# Shaping a nanobody against a BamD-like protein

The site on this bacterial target, an outer membrane lipoprotein BamD-like domain-containing protein, mixes aromatic and aliphatic side chains with charges of both signs on a mostly helical surface. A binder has to cover the nonpolar patches while offering partners to the polar groups it takes out of water.

Target sequence: MARSFGVIWLCLGLLALPACTDPARERFEAAEKALLEQKMESALAGYRSIPKEFPQSRYAPIALLRQGGLFGSFFRNYPAALEAYESLVFNYPRAAEAPQALLRQGEIHLLHFLDYAAAAEDLESIRRQFPRFAEMDEVLLLLAKAYGGMADPSRQVAALSELTERFPDFPRAAEGRWMLAYAYLAQGKFFEADREFRKLFYLVSDRKAITRARWGMAQALEGSGQLGAAVEQYEAIRNDWEDPAYVAEKIDRLKKRMKAR

Starting nanobody (VHH) sequence: EVQLVESGGGVVQPGGSLRLSCAASGFTLSDDELSWVRQAPGKGPEWVSWIVQEFNYPFYADSVKGRFTISRDNSKNTLYLQMNSLRPEDTALYYCARDFPFGPEWDEPYSSQGTLVTVSS

Structure prediction before any mutation:
Amino acid sequence: MARSFGVIWLCLGLLALPACTDPARERFEAAEKALLEQKMESALAGYRSIPKEFPQSRYAPIALLRQGGLFGSFFRNYPAALEAYESLVFNYPRAAEAPQALLRQGEIHLLHFLDYAAAAEDLESIRRQFPRFAEMDEVLLLLAKAYGGMADPSRQVAALSELTERFPDFPRAAEGRWMLAYAYLAQGKFFEADREFRKLFYLVSDRKAITRARWGMAQALEGSGQLGAAVEQYEAIRNDWEDPAYVAEKIDRLKKRMKAR
Amino acid sequence: EVQLVESGGGVVQPGGSLRLSCAASGFTLSDDELSWVRQAPGKGPEWVSWIVQEFNYPFYADSVKGRFTISRDNSKNTLYLQMNSLRPEDTALYYCARDFPFGPEWDEPYSSQGTLVTVSS
């Protein structure tokens, strides 16, 4: 009297039936193995077959995400990457992979096509449809870059302010805070720029970054007409600047302007 | 000796394109913030575009919205401004600067000649 392991029994017939297999999963796992072995053409072929042959499988949106990644990152074929991501978003709009596909779509429009309006639309779609998306910090940073490319400083500042307030520990939050300070400076909002450069001064520890924060403070003070305070900041960093003679000449010109007032 | 030398200006029809170059010598562009500034006849300096080198992120004035692109080539120590869809209002002397212009009294410590862009209708 043999006791079979699990008999399976219970579901013995199920384990013996082909219906216990999942051919979409098997195809996906084979493609993942090919990817790990760096057989990129084989991996891509596997991923492309899954939405065609198993469009109702949960692996179909996952395979489309993998296709977009391979086309964009390995093959540098951005039109094909966009096609895969757009197919994911259109055919699987509620899939867990949809916001990631929109993020990669927006990134390609921003960085490779320089289509800032398309990038902003992709990224705003994430904010509207997936407000709890785990990479909202990256979305806000890319959105600020898109609005900067569109010369929309109000929306750029709004995205950067949200990024720096909600995600202060985001690894690229320093980049966002630098962008915010410079965005204010470019708009002539010198008091806001000075405030953001002073926050950077307390947050950075690299000597070059500290010097750049003080330079930004000096530019903001100069712009607001606080020439004496600007000179103090320029003098504090003069010998740390790559070209101290440039800073010395700038200080002299500012002092002349102070006397002429 | 530090120098900034602009080139690529000329006469162009409205809707045309030009690419300006700013060749730097005596210092390394990779560590500085850089801007394109223009000055139309009888007006004060106006910033056009500005790039923060460390983050390689560009800023643009509203007046050049979507038409101009700033870039750099660190191997050539050169800053570029691609100008498309040019308008008569873009007629100005263009020059690059290591500083941001803050108004009509702003003066770049290192003088340059600039390059003239004329957009004639």

All structures and binding effects described here are computed, not measured. Residues are numbered sequentially along each chain, without an antibody numbering scheme. Each candidate is made from the current lead, initially the starting nanobody, and compared with it.

## F55G/Y57M/E108P

F55G/Y57M/E108P leaves predicted binding about level and is not kept. Binder Gly55 gives up phenylalanine's packing against target Glu175 and Trp178. Binder Met57 still touches target Met179 but lacks tyrosine's hydrogen bonds, while Pro108 preserves the binder's backbone hydrogen bond to target Arg253. New contacts elsewhere, including binder Glu54 against target Trp178, may compensate.

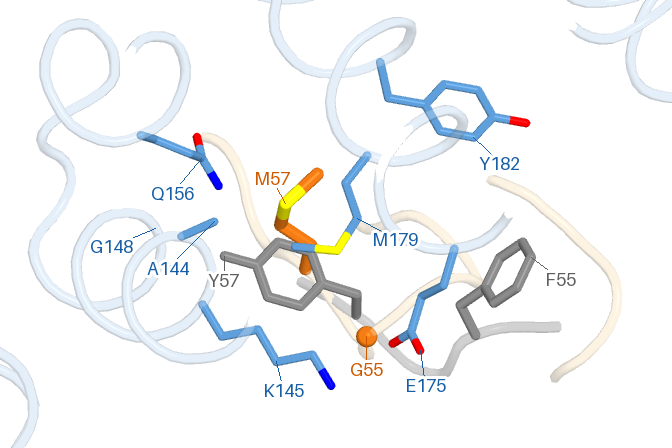
Y57M and F55G near target Lys145, Glu175 and Met179, with old side chains in gray, new ones in orange and target residues in blue. These views use one predicted model apiece and draw its polar contacts as dashes; the discussion ignores those that don't recur across predictions.

## D107F

D107F is predicted to diminish binding and is dropped. Binder Asp107 forms a salt bridge with target Arg253, which an uncharged phenyl ring cannot replace. That probably explains the loss, although the candidate cannot be placed reliably on the target.

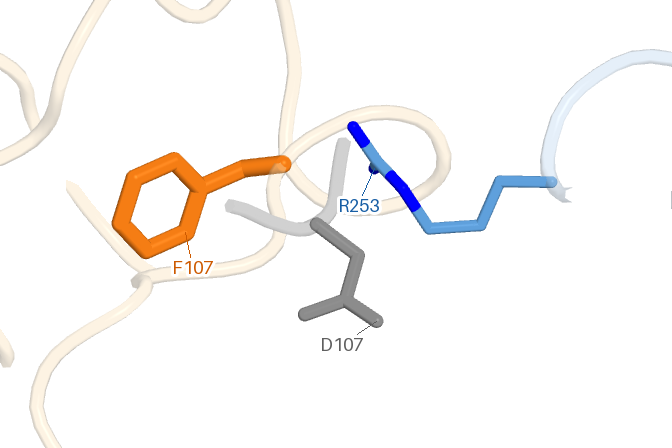
D107F beside target Arg253.

## E33D/F55N/Y57F

E33D/F55N/Y57F comes out behind in the prediction. In the current lead, Glu33 hydrogen-bonds to target Trp215 and Gln219, Phe55 rests against target Glu175 and Trp178, and Tyr57 hydrogen-bonds to target Gln156 and the backbone of Ala144 and Lys145. The changes shorten the acid, remove a ring and delete a hydroxyl. Any of these could matter, and the new binding geometry is uncertain.

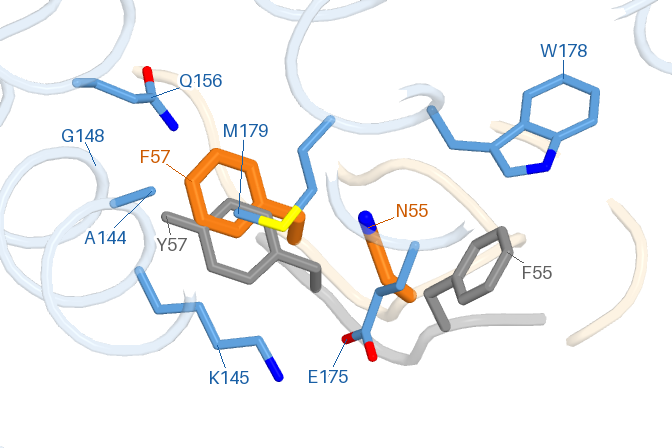
Y57F and F55N with target Lys145, Gln156, Glu175 and Trp178.

## F100Q

With F100Q, the modelled interaction gets weaker. Binder Phe100 only grazes target Leu185, Ala186 and Gln219, and no dependable placement emerges for the glutamine variant. A nonpolar side chain may suit this spot or support the binder's loop, but such light contacts do not settle the cause.

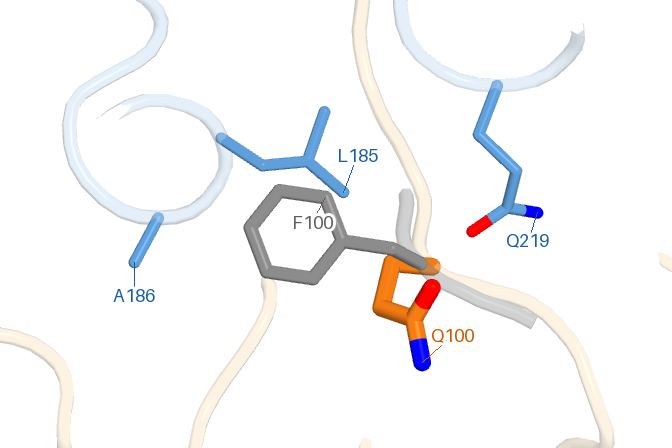
F100Q near target Leu185, Ala186 and Gln219.

## E33L/F102Q/P109A

E33L/F102Q/P109A makes little difference to predicted binding, so the current lead stays. Binder Leu33 trades glutamate's hydrogen bonds for packing against target Tyr182. Binder Gln102 loses phenylalanine's contact with target Leu185 and Phe190 but hydrogen-bonds to Gln219. Binder Ala109 lets go of target Tyr246, Glu249 and Arg253. Gains and losses may roughly cancel.

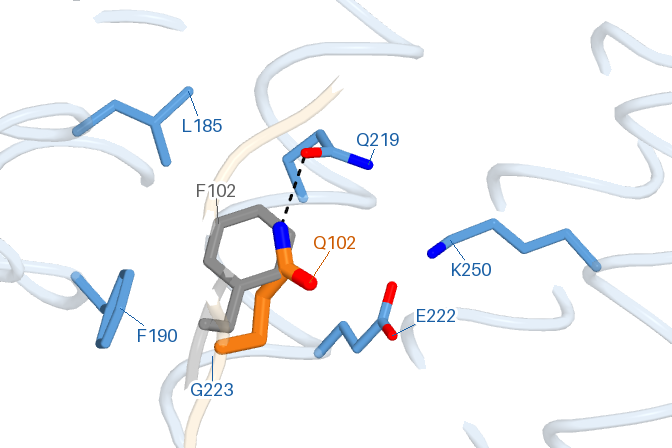
F102Q among target Leu185, Phe190, Gln219 and Glu222.

## D31S/E105D/P109D

D31S/E105D/P109D brings a predicted loss. In the current lead, Asp31 pairs with target Lys208, Glu105 pairs with target Arg257, and Pro109 lies against target Tyr246 and Glu249. The candidate removes one acid, shortens another and puts a new one where target Glu249 could repel it. Its modelled complex is too uncertain to distinguish these explanations.

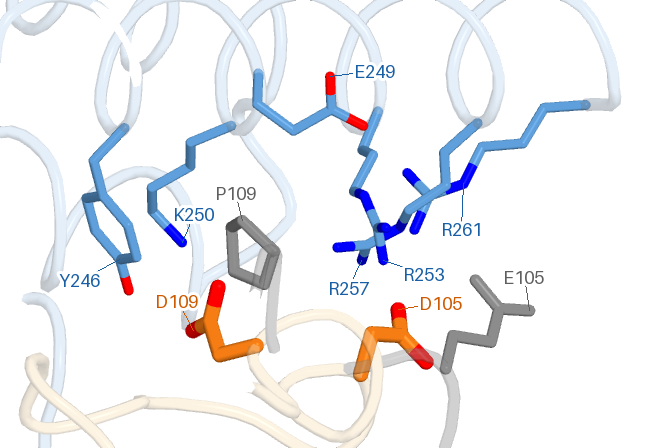
P109D and E105D, laid onto the earlier design's pose, near target Tyr246, Glu249 and Arg257.

## Y57M

Y57M alone is predicted to boost binding, and this candidate becomes the current lead. Binder Met57 gives up tyrosine's hydrogen bonds to target Ala144, Lys145 and Gln156, and instead lies against Tyr182 as well as Met179. A flexible, nonpolar chain plausibly suits these neighbours, and hydrogen bonds often yield little net energy because they replace bonds to water. The level result for F55G/Y57M/E108P now suggests that the accompanying changes offset this benefit.

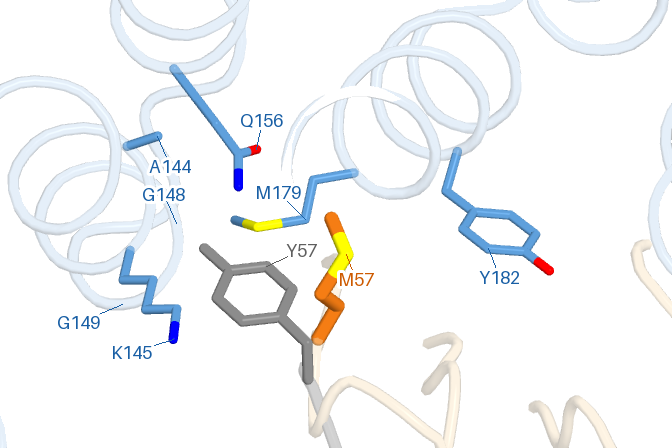
Y57M with target Lys145, Gln156, Met179 and Tyr182.

## D99Y

D99Y comes out ahead in the prediction and is carried forward. Binder Asp99 forms a salt bridge with target Lys250. Tyrosine instead nestles against target Trp215, Trp241 and Tyr246, and hydrogen-bonds to Trp241 and Glu242. The likely advantage is that one residue both buries aromatic surface and satisfies the polar groups beside it.

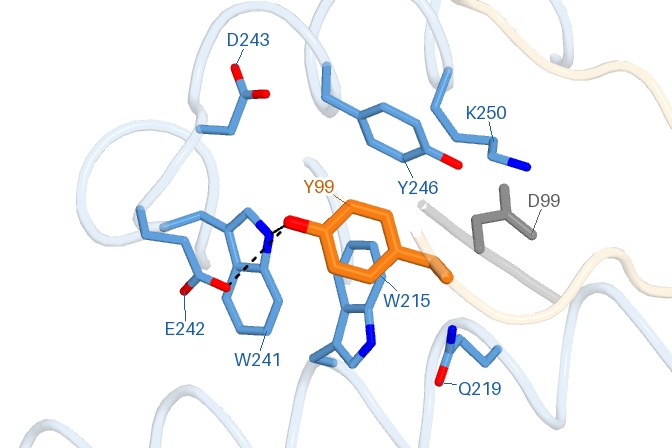
D99Y among target Trp215, Trp241, Glu242, Tyr246 and Lys250.

## R98K/F100T

R98K/F100T is predicted to bind far worse. Binder Arg98 makes a salt bridge to target Asp243 and a backbone hydrogen bond to Tyr246, whereas lysine pairs with target Glu242. Binder Thr100, like the phenylalanine it replaces, hardly meets the target. The nanobody shifts, and its Pro109 and Tyr110 lose contacts too. The disturbance thus spreads beyond the changed positions, though neither change can be singled out.

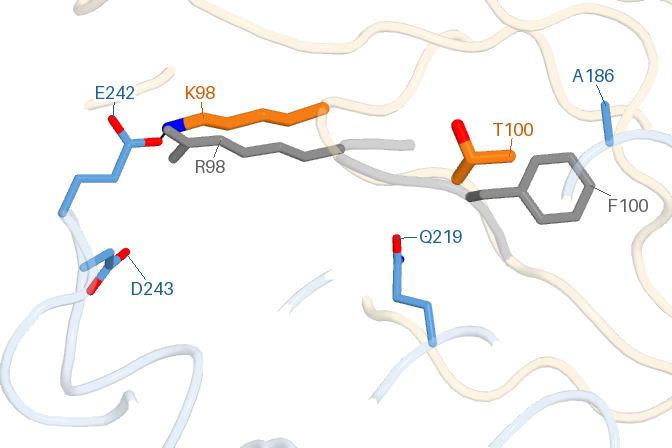
R98K and F100T near target Ala186, Gln219, Glu242 and Asp243.

## D32S/F102L/W106F

D32S/F102L/W106F gives a predicted gain, and all three changes join the current lead. Binder Asp32 sits near the like charge of target Glu242, and serine replaces that repulsion with a hydrogen bond. Binder Leu102 keeps contact with target Phe190 and Gln219 while exchanging Leu185 for Glu222. Binder position 106 has no lasting target contact before or after. Charge relief is an attractive explanation, but it is not tested alone.

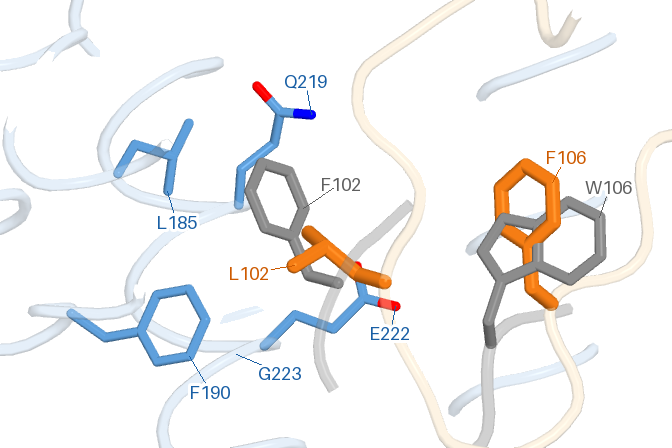
F102L and W106F, shown with target Leu185, Phe190, Gln219 and Glu222.

## Y99D

With Y99D, the modelled interaction gets much weaker. Binder Asp99 recovers its salt bridge to target Lys250 and hydrogen-bonds to Gln219, but abandons the cluster of Trp215, Trp241 and Tyr246. These polar contacts appear to be a poor substitute for tyrosine's combined packing and hydrogen bonding.

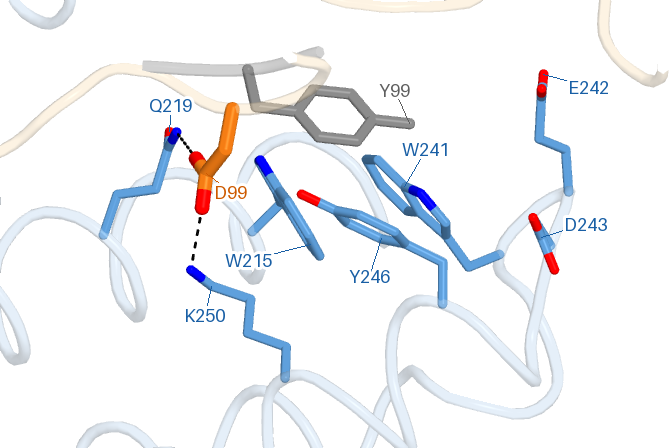
Y99D with target Trp215, Gln219, Trp241, Tyr246 and Lys250.

## E54A/Y99T/F100Y

E54A/Y99T/F100Y falls far behind in the prediction, with no trustworthy bound arrangement. Alanine cannot maintain binder Glu54's salt bridge to target Arg212, and threonine is probably too small to fill the space of binder Tyr99. Binder Phe100, which now rests on target Leu185 and Ala186, acquires a polar hydroxyl. The loss of Tyr99 could suffice, but the other changes may contribute.

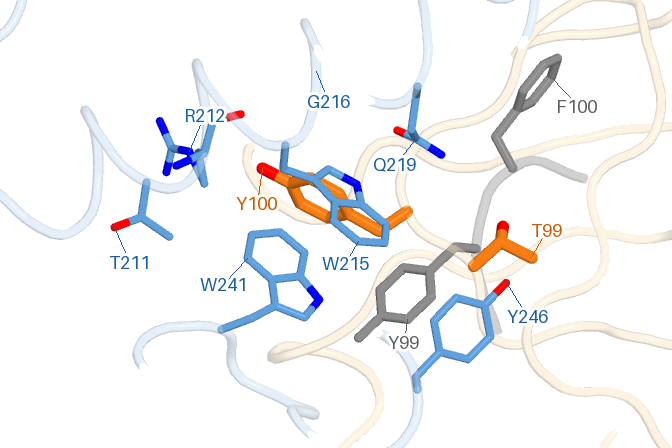
Y99T and F100Y, laid onto the earlier design's pose, near target Trp215, Gln219, Trp241 and Tyr246.

## R98Y/Y99W/E108V

R98Y/Y99W/E108V produces a large predicted loss, and its contacts cannot be assigned with confidence. Replacing binder Arg98 removes the charge that pairs with target Glu242 and Asp243. Binder Trp99 remains aromatic but is bulkier than tyrosine and lacks its hydroxyl. Binder Glu108 only brushes target Tyr246, so the first two changes are the likelier causes.

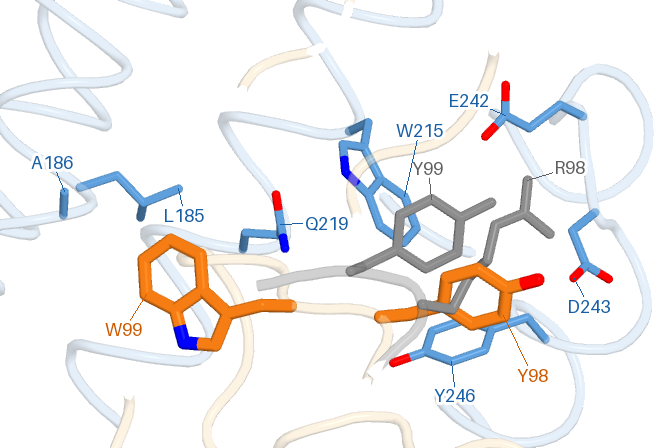
Y99W and R98Y, laid onto the earlier design's pose, near target Trp215, Glu242, Asp243 and Tyr246.

## Y99R

Y99R is predicted to diminish binding sharply. Arginine might seem a good partner for target Glu242 and the neighbouring aromatic rings, yet the candidate finds no convincing position on the target. Binder Tyr99 seems to offer a shape and hydrogen-bond geometry that a long, charged side chain cannot reproduce.

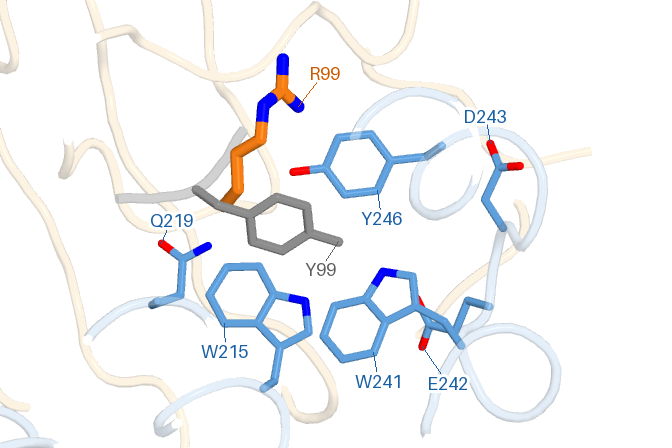
Y99R among target Trp215, Trp241, Glu242 and Tyr246.

## P58D/E108P

P58D/E108P is predicted to bind better and becomes the current lead. Binder position 58 only skims target Gly148 with either side chain, and binder Pro108 loses glutamate's faint contact with target Tyr246. Elsewhere, binder Glu105 gains packing against target Arg257, while binder Phe100 loses its packing on target Leu185 and Ala186. These contacts do not clearly explain the gain. Proline restricts the backbone, so removing one and adding another may act through binder conformation.

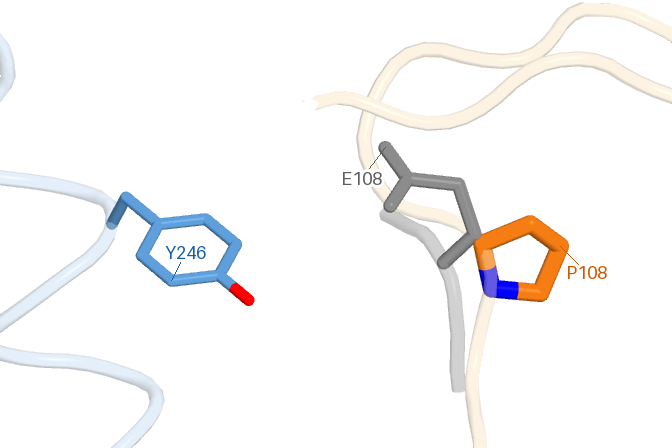
E108P near target Tyr246.

## L102K

L102K comes out far behind in the prediction. Binder Leu102 lies against target Phe190, Gln219 and Glu222. With lysine, the nanobody docks differently, and this residue meets target Gln100, Arg104 and Glu135 instead. The original patch probably accommodates a charged group poorly, despite the nearby glutamate.

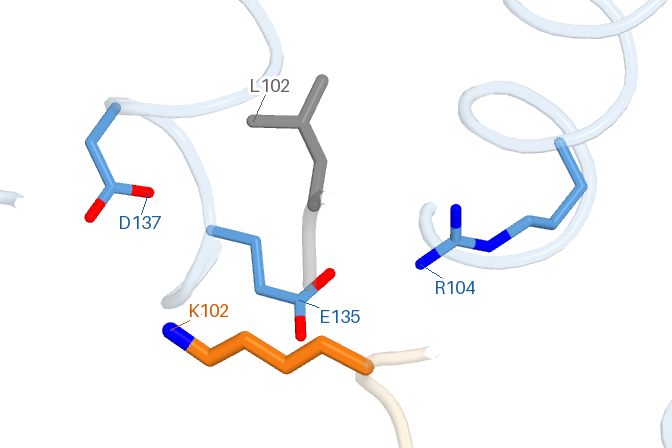
L102K, with the old binder laid onto the new pose, near target Arg104, Glu135 and Asp137.

## D31S

D31S leaves the modelled interaction essentially unchanged and is not kept. Either side chain at binder position 31 makes only glancing contact with target Arg212 and Glu242. This hints that the loss with D31S/E105D/P109D comes from its other changes, although Asp31 has a salt bridge to lose in that earlier binder.

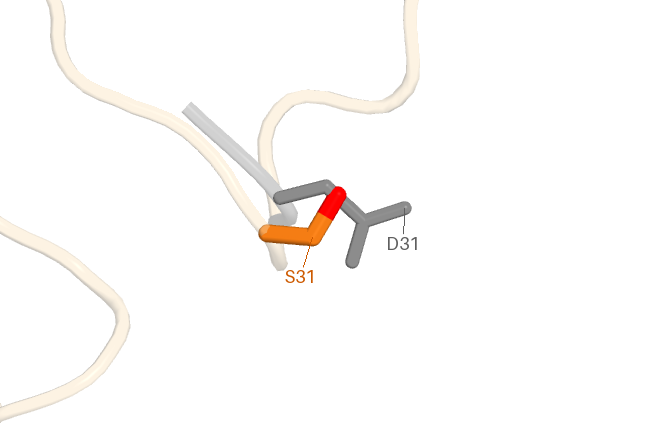
D31S, with no target residue close enough to be drawn.

## The resulting design

The best design overall carries D32S/Y57M/P58D/D99Y/F102L/W106F/E108P and is predicted to bind far better than the starting nanobody, with a confidently modelled interface.

Final sequence: EVQLVESGGGVVQPGGSLRLSCAASGFTLSDSELSWVRQAPGKGPEWVSWIVQEFNMDFYADSVKGRFTISRDNSKNTLYLQMNSLRPEDTALYYCARYFPLGPEFDPPYSSQGTLVTVSS

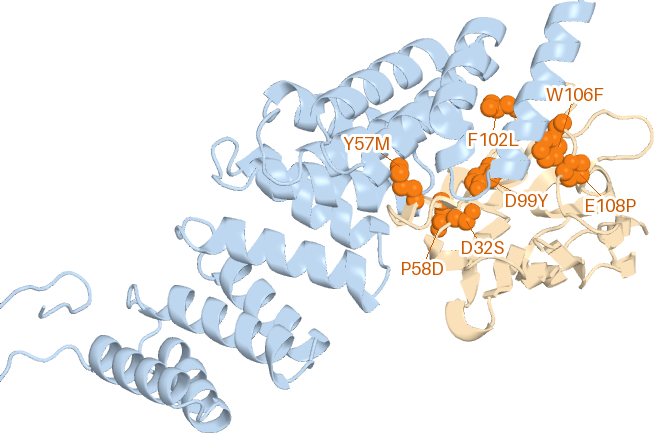
The whole final complex, with the target in pale blue, the binder in pale orange and side chains that differ from the start as orange spheres.

## What this target wants from a binder

The predictions most clearly favor tyrosine at binder position 99, where it meets target Trp215, Trp241 and Tyr246 and hydrogen-bonds to Trp241 and Glu242. They also favor flexible, nonpolar methionine at binder position 57, against target Met179. Beside it, binder Trp50, Val52, Phe55 and Phe59 cover the hydrophobic face around target Tyr182. Binder position 102 appears to suit an uncharged side chain, such as leucine, against target Phe190.

Around this packing, the favored design matches charges. Binder Arg98 pairs with target Glu242 and Asp243, binder Glu33 and Glu54 with target Arg212, binder Glu105 with target Arg257, and binder Asp107 with target Arg253. Of these binder residues, only Asp107 is tested by a single change.

The predictions argue against a charge of either sign at binder position 99, lysine at 102, glutamine at 100 and phenylalanine at 107. More tentatively, they favor keeping binder Arg98 and placing a neutral hydrogen-bond donor at position 32, next to target Glu242.